The target is a TOBE domain-containing protein from Bradyrhizobium, and the sequence shown may be only one domain of it. TOBE domains are best known from the ATPase subunits of bacterial ABC transporters.

Target sequence: MAEFIGESNLICGRVTGGGRITMTGNRSIAVPAGAWDEGSELTLMVRPEKIRLAGAHDTVADGVNDLSGEVASVSFVGGMTRVTVKVENSLTITAKMMSERAESRVQPGAPVRLCWSPTDMVVLKE

The binder is a nanobody of 113 residues, with three CDR loops carried on a framework.

Starting binder sequence: EVQLVESGGGVVQPGGSLRLSCVASRIIVRSHTMAWYRQTPGNQRDWLATITSSGRLYYADSVKGRFTVSRDNAKNTVYLQMNSLRPEDTALYYCRDLPNFYWGQGTLVTVSS

Co-folded model of the target and the binder:
Amino acid sequence: MAEFIGESNLICGRVTGGGRITMTGNRSIAVPAGAWDEGSELTLMVRPEKIRLAGAHDTVADGVNDLSGEVASVSFVGGMTRVTVKVENSLTITAKMMSERAESRVQPGAPVRLCWSPTDMVVLKE
Amino acid sequence: EVQLVESGGGVVQPGGSLRLSCVASRIIVRSHTMAWYRQTPGNQRDWLATITSSGRLYYADSVKGRFTVSRDNAKNTVYLQMNSLRPEDTALYYCRDLPNFYWGQGTLVTVSS
Repeated sequence: MAEFIGESNLICGRVTGGGRITMTGNRSIAVPAGAWDEGSELTLMVRPEKIRLAGAHDTVADGVNDLSGEVASVSFVGGMTRVTVKVENSLTITAKMMSERAESRVQPGAPVRLCWSPTDMVVLKE
Repeated sequence: EVQLVESGGGVVQPGGSLRLSCVASRIIVRSHTMAWYRQTPGNQRDWLATITSSGRLYYADSVKGRFTVSRDNAKNTVYLQMNSLRPEDTALYYCRDLPNFYWGQGTLVTVSS
């Protein structure tokens, strides 16, 4: 089967130890396990389908990445809902999920949290 | 607990204007993201406009250029100015504090000749 990958999220940051990178604006996320040199830059990819949206008051499990953002747009294609979220420092992250009729927290302007497992990320640049 | 009271609805001819008000209690609208929705027959609530706590404005394509959301912090009130109204704008209009899920009674807008 062709490996045409759909939309991807690219996240860049500097290795700061403990299996983490720090992005612009001093936000920190966990990355896949590896022998990363402290101070080096990594570029990582995570597919929109791996991103879950959580509300401001939802509990997020330990070890799961958790970035706060603001919904910028919502679109519907083929039974899927595509949500674009603005994170601080102009980073935009896209999540894709099956459409839900009454999911009001995914409206433009709404505060949301982007959640994903670091094991769903792929390192593209070492 | 949080109370949002919509008002300003009424009957208006096509092409007319109305200004809806949403008075809030127990929250400070300046500090909250506030949004307007409308509900037409069929129990569907459609998002229309958002004003974020930082003052950014978002509009649904169906109302962009015709509706304007604003707030008056002294009155703890959010407004929806509706211009160039069309019969398809007939609906029950609600405001909402995102992320809260409270829905008030709404205010009815009827656009008919």

Numbering runs sequentially along each chain as shown, so the nanobody positions do not follow an antibody numbering scheme.

The site on the target combined strand residues (Glu70, Val71, Ala72, Gly109, Ala110 and Pro111) with loop residues (Ala56, His57, Ser104, Arg105, Gln107 and Pro108). Much of it was small or nonpolar, with an acidic spot at Glu70 and a basic one at Arg105.

In the starting complex, the binder's framework residues Tyr37 and Trp47 lay against target Gln107, and Trp47 also touched Pro108. In CDR2, Thr50 hydrogen-bonded to the backbone of Pro108 and packed on Gly109, which Thr52 also contacted. Arg56 formed a salt bridge with Glu70 but sat near the like-charged Lys86. Tyr58 hydrogen-bonded to Glu70 and packed on Glu70, Pro108 and Gly109. In CDR3, Leu98 packed on Ala110. All the structures here are computed models, and whether each change helped, hurt or left binding alone was also a computed judgment, not a measurement.

What happened to binding with T33S was that it was predicted to go up, and the variant became the new baseline. Position 33 is in CDR1. The original threonine only grazed target Gly109, whereas the serine hydrogen-bonded to that glycine's backbone. Both side chains carry a hydroxyl, so the smaller size of serine may have let it fit more closely.

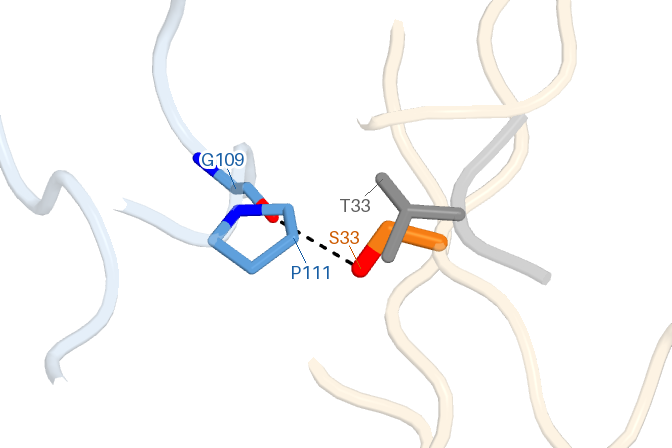
Close-up of T33S, with the old side chain in gray, the new one in orange and target residues Gly109 and Pro111 in blue. The close-ups each come from a single predicted structure, whose polar contacts are dashed; the discussion ignores those that don't recur across predictions.

In this binder, R56Y was predicted to reduce binding, so the baseline stayed as it was. Arg56, in CDR2, had paired its positive charge with target Glu70, although Lys86 was close enough to be an unfavorable neighbor. The model found no reliable placement for the tyrosine variant. Tyrosine is neutral at ordinary pH and cannot form that salt bridge, which probably outweighed any relief from Lys86.

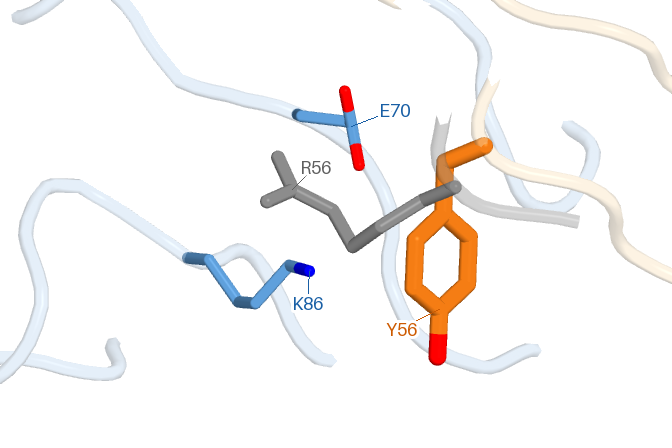
Close-up of R56Y, with target residues Glu70 and Lys86 drawn.

In the P99T variant, recognition of the target was predicted to be far improved over the baseline, and the change was carried forward. Position 99 is in CDR3, and its own contact hardly explained the gain: proline and threonine both packed on target Pro111. The differences appeared nearby. Binder Tyr37 gained a hydrogen bond to the backbone of Ser104, while Arg96 gained one to Ser104 and packed on Arg105. Threonine lacks proline's rigid ring, so a more adaptable loop is one possible reason.

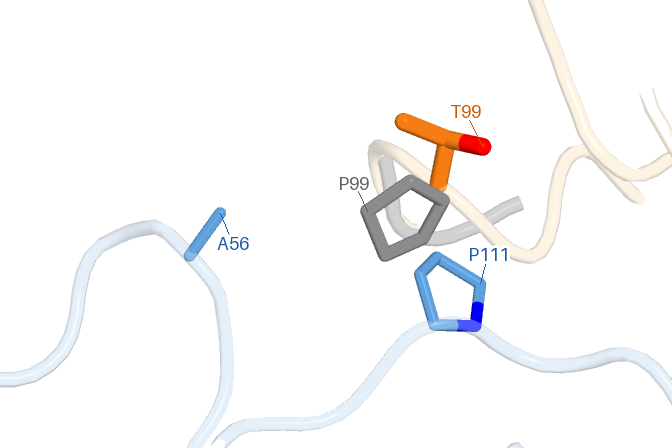
Close-up of P99T, with target residues Ala56 and Pro111 drawn.

When Y58K was introduced into the baseline, binding to the target was predicted to decline sharply, and the change was dropped. Tyr58 is a CDR2 residue that both hydrogen-bonded to Glu70 and packed on Glu70, Pro108 and Gly109. With lysine there, the modelled complex had no dependable arrangement. Lysine's positive charge might seem suited to Glu70, but it has no aromatic ring to cover the neighboring proline and glycine, and that loss probably mattered more.

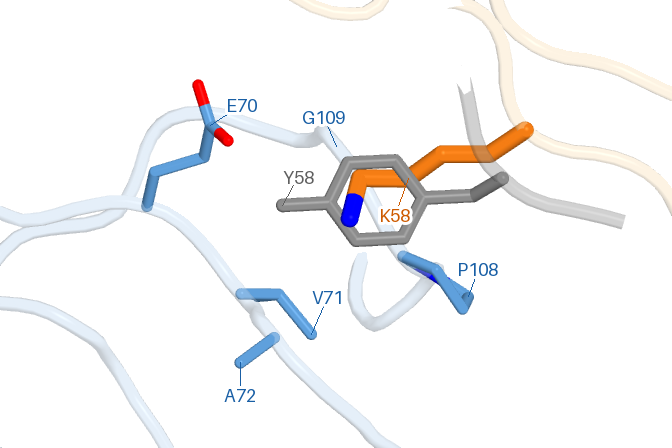
Close-up of Y58K, with target residues Glu70, Val71, Ala72, Pro108 and Gly109 drawn.

Adding L98R to the binder was expected to make binding much weaker, so the baseline was kept. Leu98 sits in CDR3 and by this stage packed on both Arg105 and Ala110 of the target. The arginine variant gave no pose that could be trusted. A likely reason is that it replaced a nonpolar side chain with a positive charge beside target Arg105, which is itself positive.

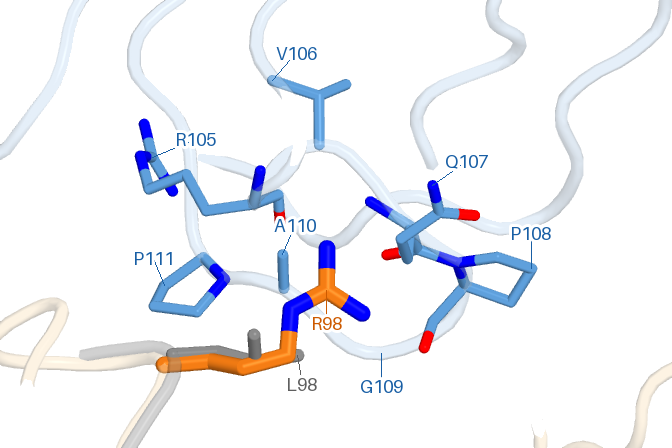
Close-up of L98R, the variant laid onto the earlier design's pose, with target residues Arg105 to Pro111 drawn.

What happened to binding with L98V was that it was predicted to go down, again by a large margin, and the baseline did not move. The same leucine contacts with Arg105 and Ala110 were at stake, and the valine variant was not placed with any certainty. Valine is also nonpolar, so losing greasy character cannot be the explanation. It is smaller than leucine, and probably reached less of the surface.

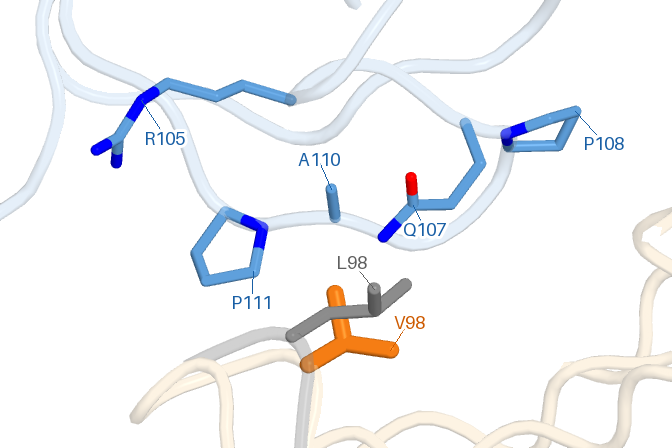
Close-up of L98V, with target residues Arg105, Gln107, Pro108, Ala110 and Pro111 drawn.

In this binder, T99N was predicted not to alter binding appreciably, and the baseline was retained. The change fell at the CDR3 position where threonine had replaced proline. Threonine and asparagine both packed on target Pro111. Both are fairly small, uncharged polar residues, which may be why one could stand in for the other.

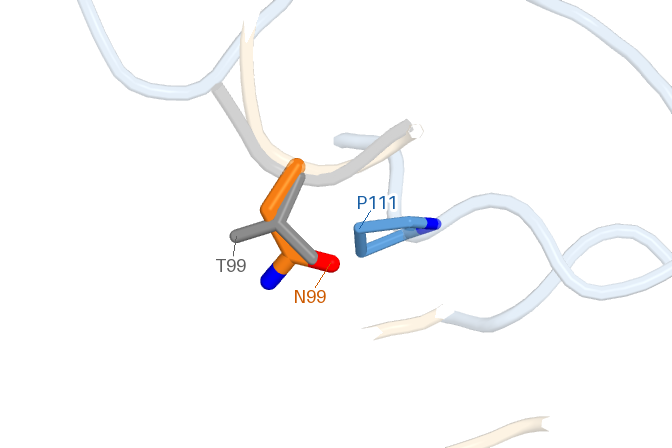
Close-up of T99N, with target residue Pro111 drawn.

In the S33W variant, recognition of the target was predicted to be far poorer than in the baseline, which therefore stood. Ser33, in CDR1, had been hydrogen-bonding to the backbone of Gly109. With tryptophan in its place, the model could not settle how the two proteins met. Tryptophan is much larger than serine and probably too bulky for a position that sat so close to the target.

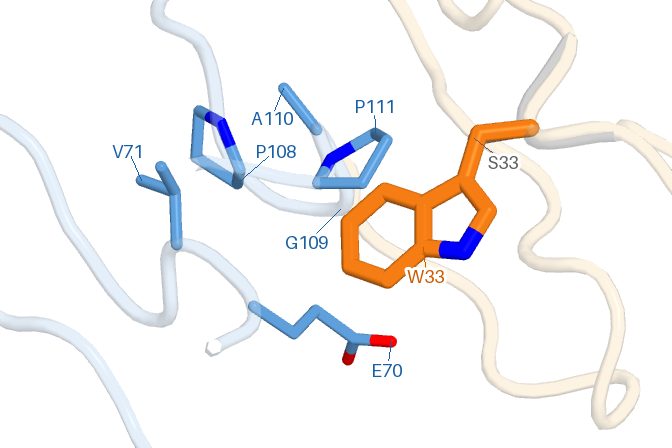
Close-up of S33W, the variant laid onto the earlier design's pose, with target residues Glu70, Val71, Pro108, Gly109, Ala110 and Pro111 drawn.

When Y58D was introduced into the baseline, binding was predicted to fall steeply, and the change was not kept. In CDR2, Tyr58 still offered its hydrogen bond to Glu70 and its packing on Glu70, Pro108 and Gly109. The aspartate variant had no well-defined pose. Aspartate lacks the aromatic ring and would also put a negative charge near the negative Glu70, so both features probably counted against it.

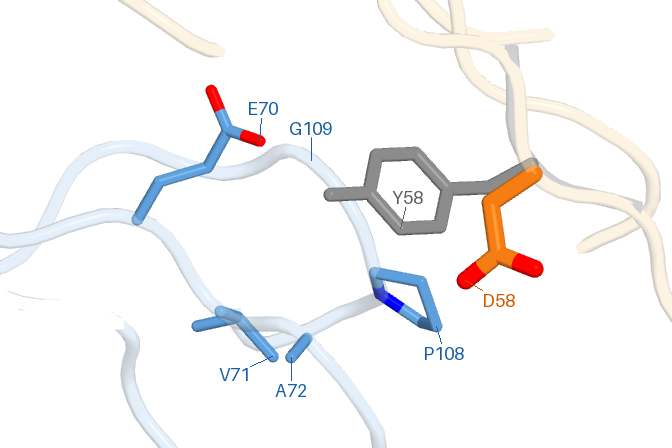
Close-up of Y58D, the variant laid onto the earlier design's pose, with target residues Glu70, Val71, Ala72, Pro108 and Gly109 drawn.

Adding L98H to the binder was expected to make binding much weaker, and the baseline remained in place. Leucine at this CDR3 position packed on target Arg105 and Ala110, and the histidine variant yielded no convincing complex. Histidine is comparable in bulk but more polar, which probably suited the nonpolar contact with Ala110 less well.

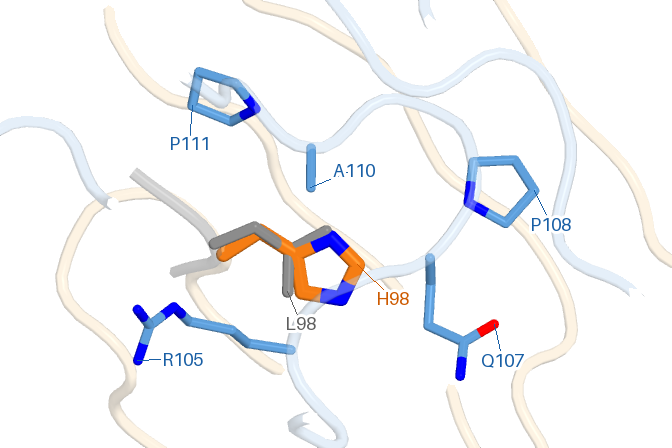
Close-up of L98H, with target residues Arg105, Gln107, Pro108, Ala110 and Pro111 drawn.

What happened to binding with R96P was that it was predicted to go up, and this variant became the baseline. In CDR3, Arg96 had hydrogen-bonded to Ser104 and packed on Arg105, while the proline made no lasting contact of its own. Elsewhere, the backbone of Leu98 gained a hydrogen bond to Arg105, Phe101 came to pack on Ser104, and Arg56 no longer sat close to Lys86. Removing a positive charge from beside target Arg105 may have helped.

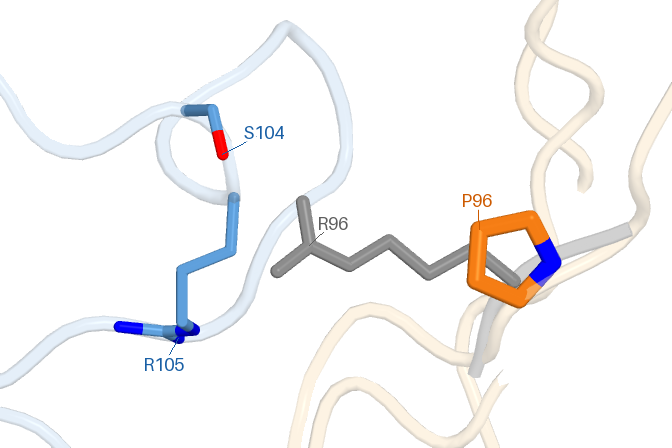
Close-up of R96P, with target residues Ser104 and Arg105 drawn.

In this binder, N100F was predicted to reduce binding, so it went no further. Asn100, in CDR3, had hydrogen-bonded to target His57. Phenylalanine packed on the same histidine but could not replace that bond with its nonpolar side chain. Tyr58 gained packing on Ala72, yet Leu98 lost both its backbone hydrogen bond to Arg105 and its packing there, and Phe101 lost Ser104. The lost polar contact probably contributed, though these wider shifts make its share uncertain.

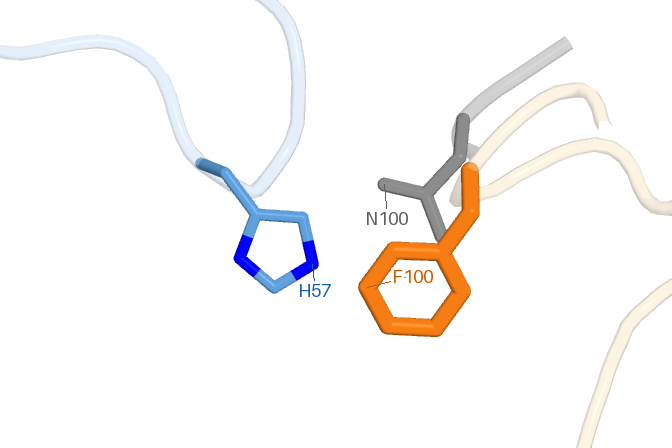
Close-up of N100F, with target residue His57 drawn.

In the L98I variant, recognition of the target was predicted to be far poorer than in the baseline, which was left unchanged. Leu98 now held Arg105 through a backbone hydrogen bond as well as packing, and also covered Ala110. Isoleucine kept only the Ala110 contact, and Arg56 again came near Lys86. Leucine and isoleucine are equally large and similarly nonpolar, so the difference probably lay in the shape of the side chain.

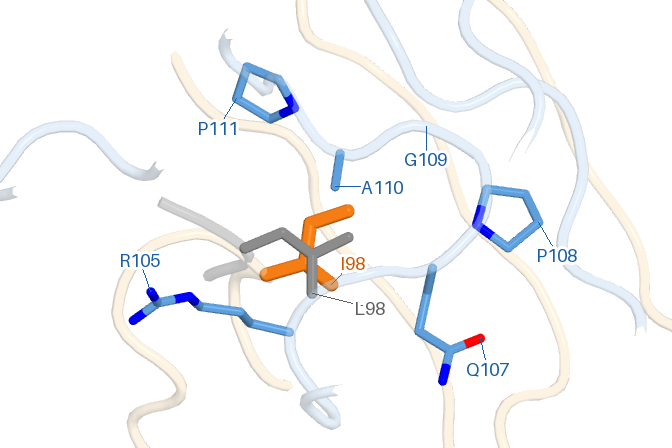
Close-up of L98I, with target residues Arg105, Gln107, Pro108, Gly109, Ala110 and Pro111 drawn.

When T50S was introduced into the baseline, binding to the target was predicted to decline, and the threonine stayed. In CDR2, Thr50 hydrogen-bonded to the backbone of Pro108 and packed on Pro108 and Gly109. Serine kept the bond but lost the packing, plausibly because it lacks threonine's methyl group. Contacts also moved elsewhere: Tyr58 reached Ala72 and Leu98 reached Gly109, but Leu98 lost its contacts with Arg105, and Phe101 lost Ser104.

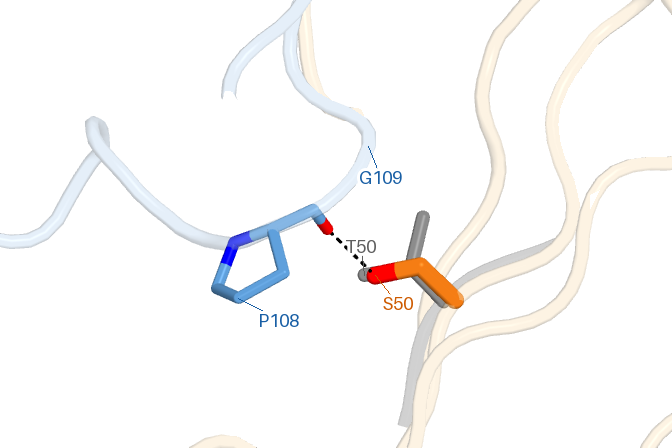
Close-up of T50S, with target residues Pro108 and Gly109 drawn.

Adding T50L to the binder was expected to make binding much weaker, and the baseline held. The threonine it replaced combined a hydrogen bond to the Pro108 backbone with packing on Pro108 and Gly109. No trustworthy pose emerged with leucine, which is bulkier and has no hydroxyl to make that bond. Either difference could account for the result.

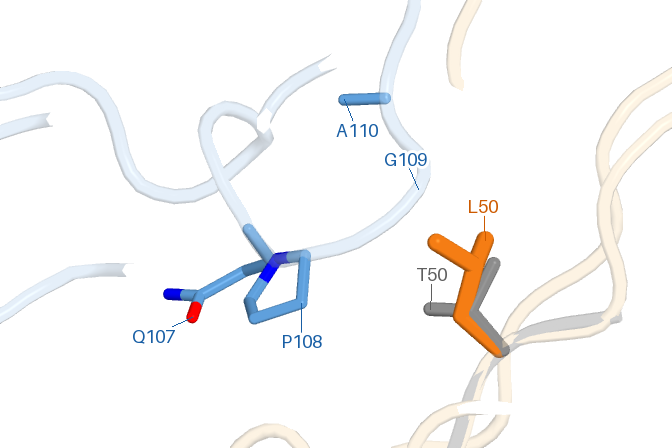
Close-up of T50L, the variant laid onto the earlier design's pose, with target residues Gln107, Pro108, Gly109 and Ala110 drawn.

What happened to binding with R56K was that it was predicted to stay about where it was, so the baseline was not replaced. Arginine and lysine at this CDR2 position both formed a salt bridge with target Glu70. The shared positive charge probably explains why they were interchangeable.

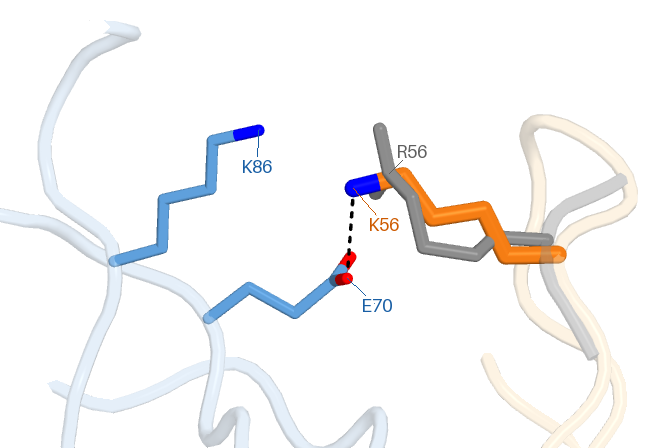
Close-up of R56K, with target residues Glu70 and Lys86 drawn.

The best design overall was therefore the R96P variant, which also carried T33S and P99T. It was predicted to bind far better than the starting nanobody, and its modelled interface was well defined.

Final binder sequence: EVQLVESGGGVVQPGGSLRLSCVASRIIVRSHSMAWYRQTPGNQRDWLATITSSGRLYYADSVKGRFTVSRDNAKNTVYLQMNSLRPEDTALYYCPDLTNFYWGQGTLVTVSS

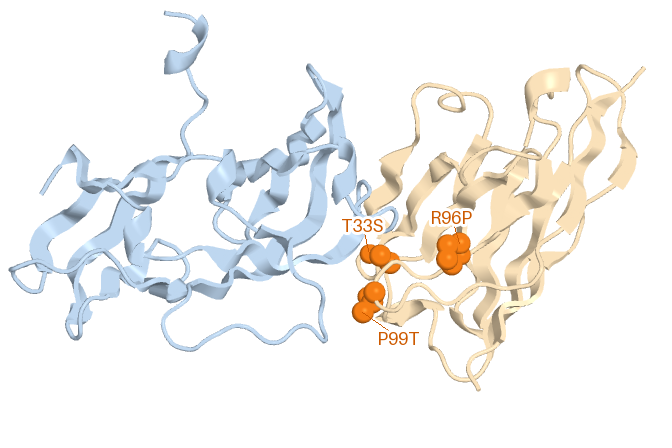
The whole final complex, with the target in pale blue, the binder in pale orange and the side chains that differ from the start as orange spheres.

Taken together, the predictions favor a binder that covers the small, nonpolar stretch from Pro108 to Ala110 closely while meeting the polar and charged groups around it. At position 98 they favor leucine in particular: arginine, histidine, valine and isoleucine were all expected to be much worse, so nonpolar character alone was not enough. Position 58 favors tyrosine, which pairs a hydrogen bond to Glu70 with aromatic packing, and neither charged replacement was an adequate substitute. Position 50 favors threonine, with a hydroxyl for the Pro108 backbone and a little nonpolar bulk for packing.

Position 56 calls for a positive charge facing Glu70, supplied equally well by arginine or lysine. Position 33 favors a small hydroxyl side chain, with serine ahead of threonine and tryptophan best avoided. At position 100, asparagine's polar contact with His57 was preferred to phenylalanine's packing. Position 99 favors threonine or asparagine over proline, while position 96 favors proline over arginine, although in both cases the benefit appeared mainly in neighboring contacts and its cause is less certain. Tyr37, Trp47, Thr52 and Phe101 also touched the target in the final model, but none was varied, so their preferences remain untested. The main things to avoid are bulk at position 33, loss of the positive charge at 56, and added positive charge in CDR3 close to Arg105.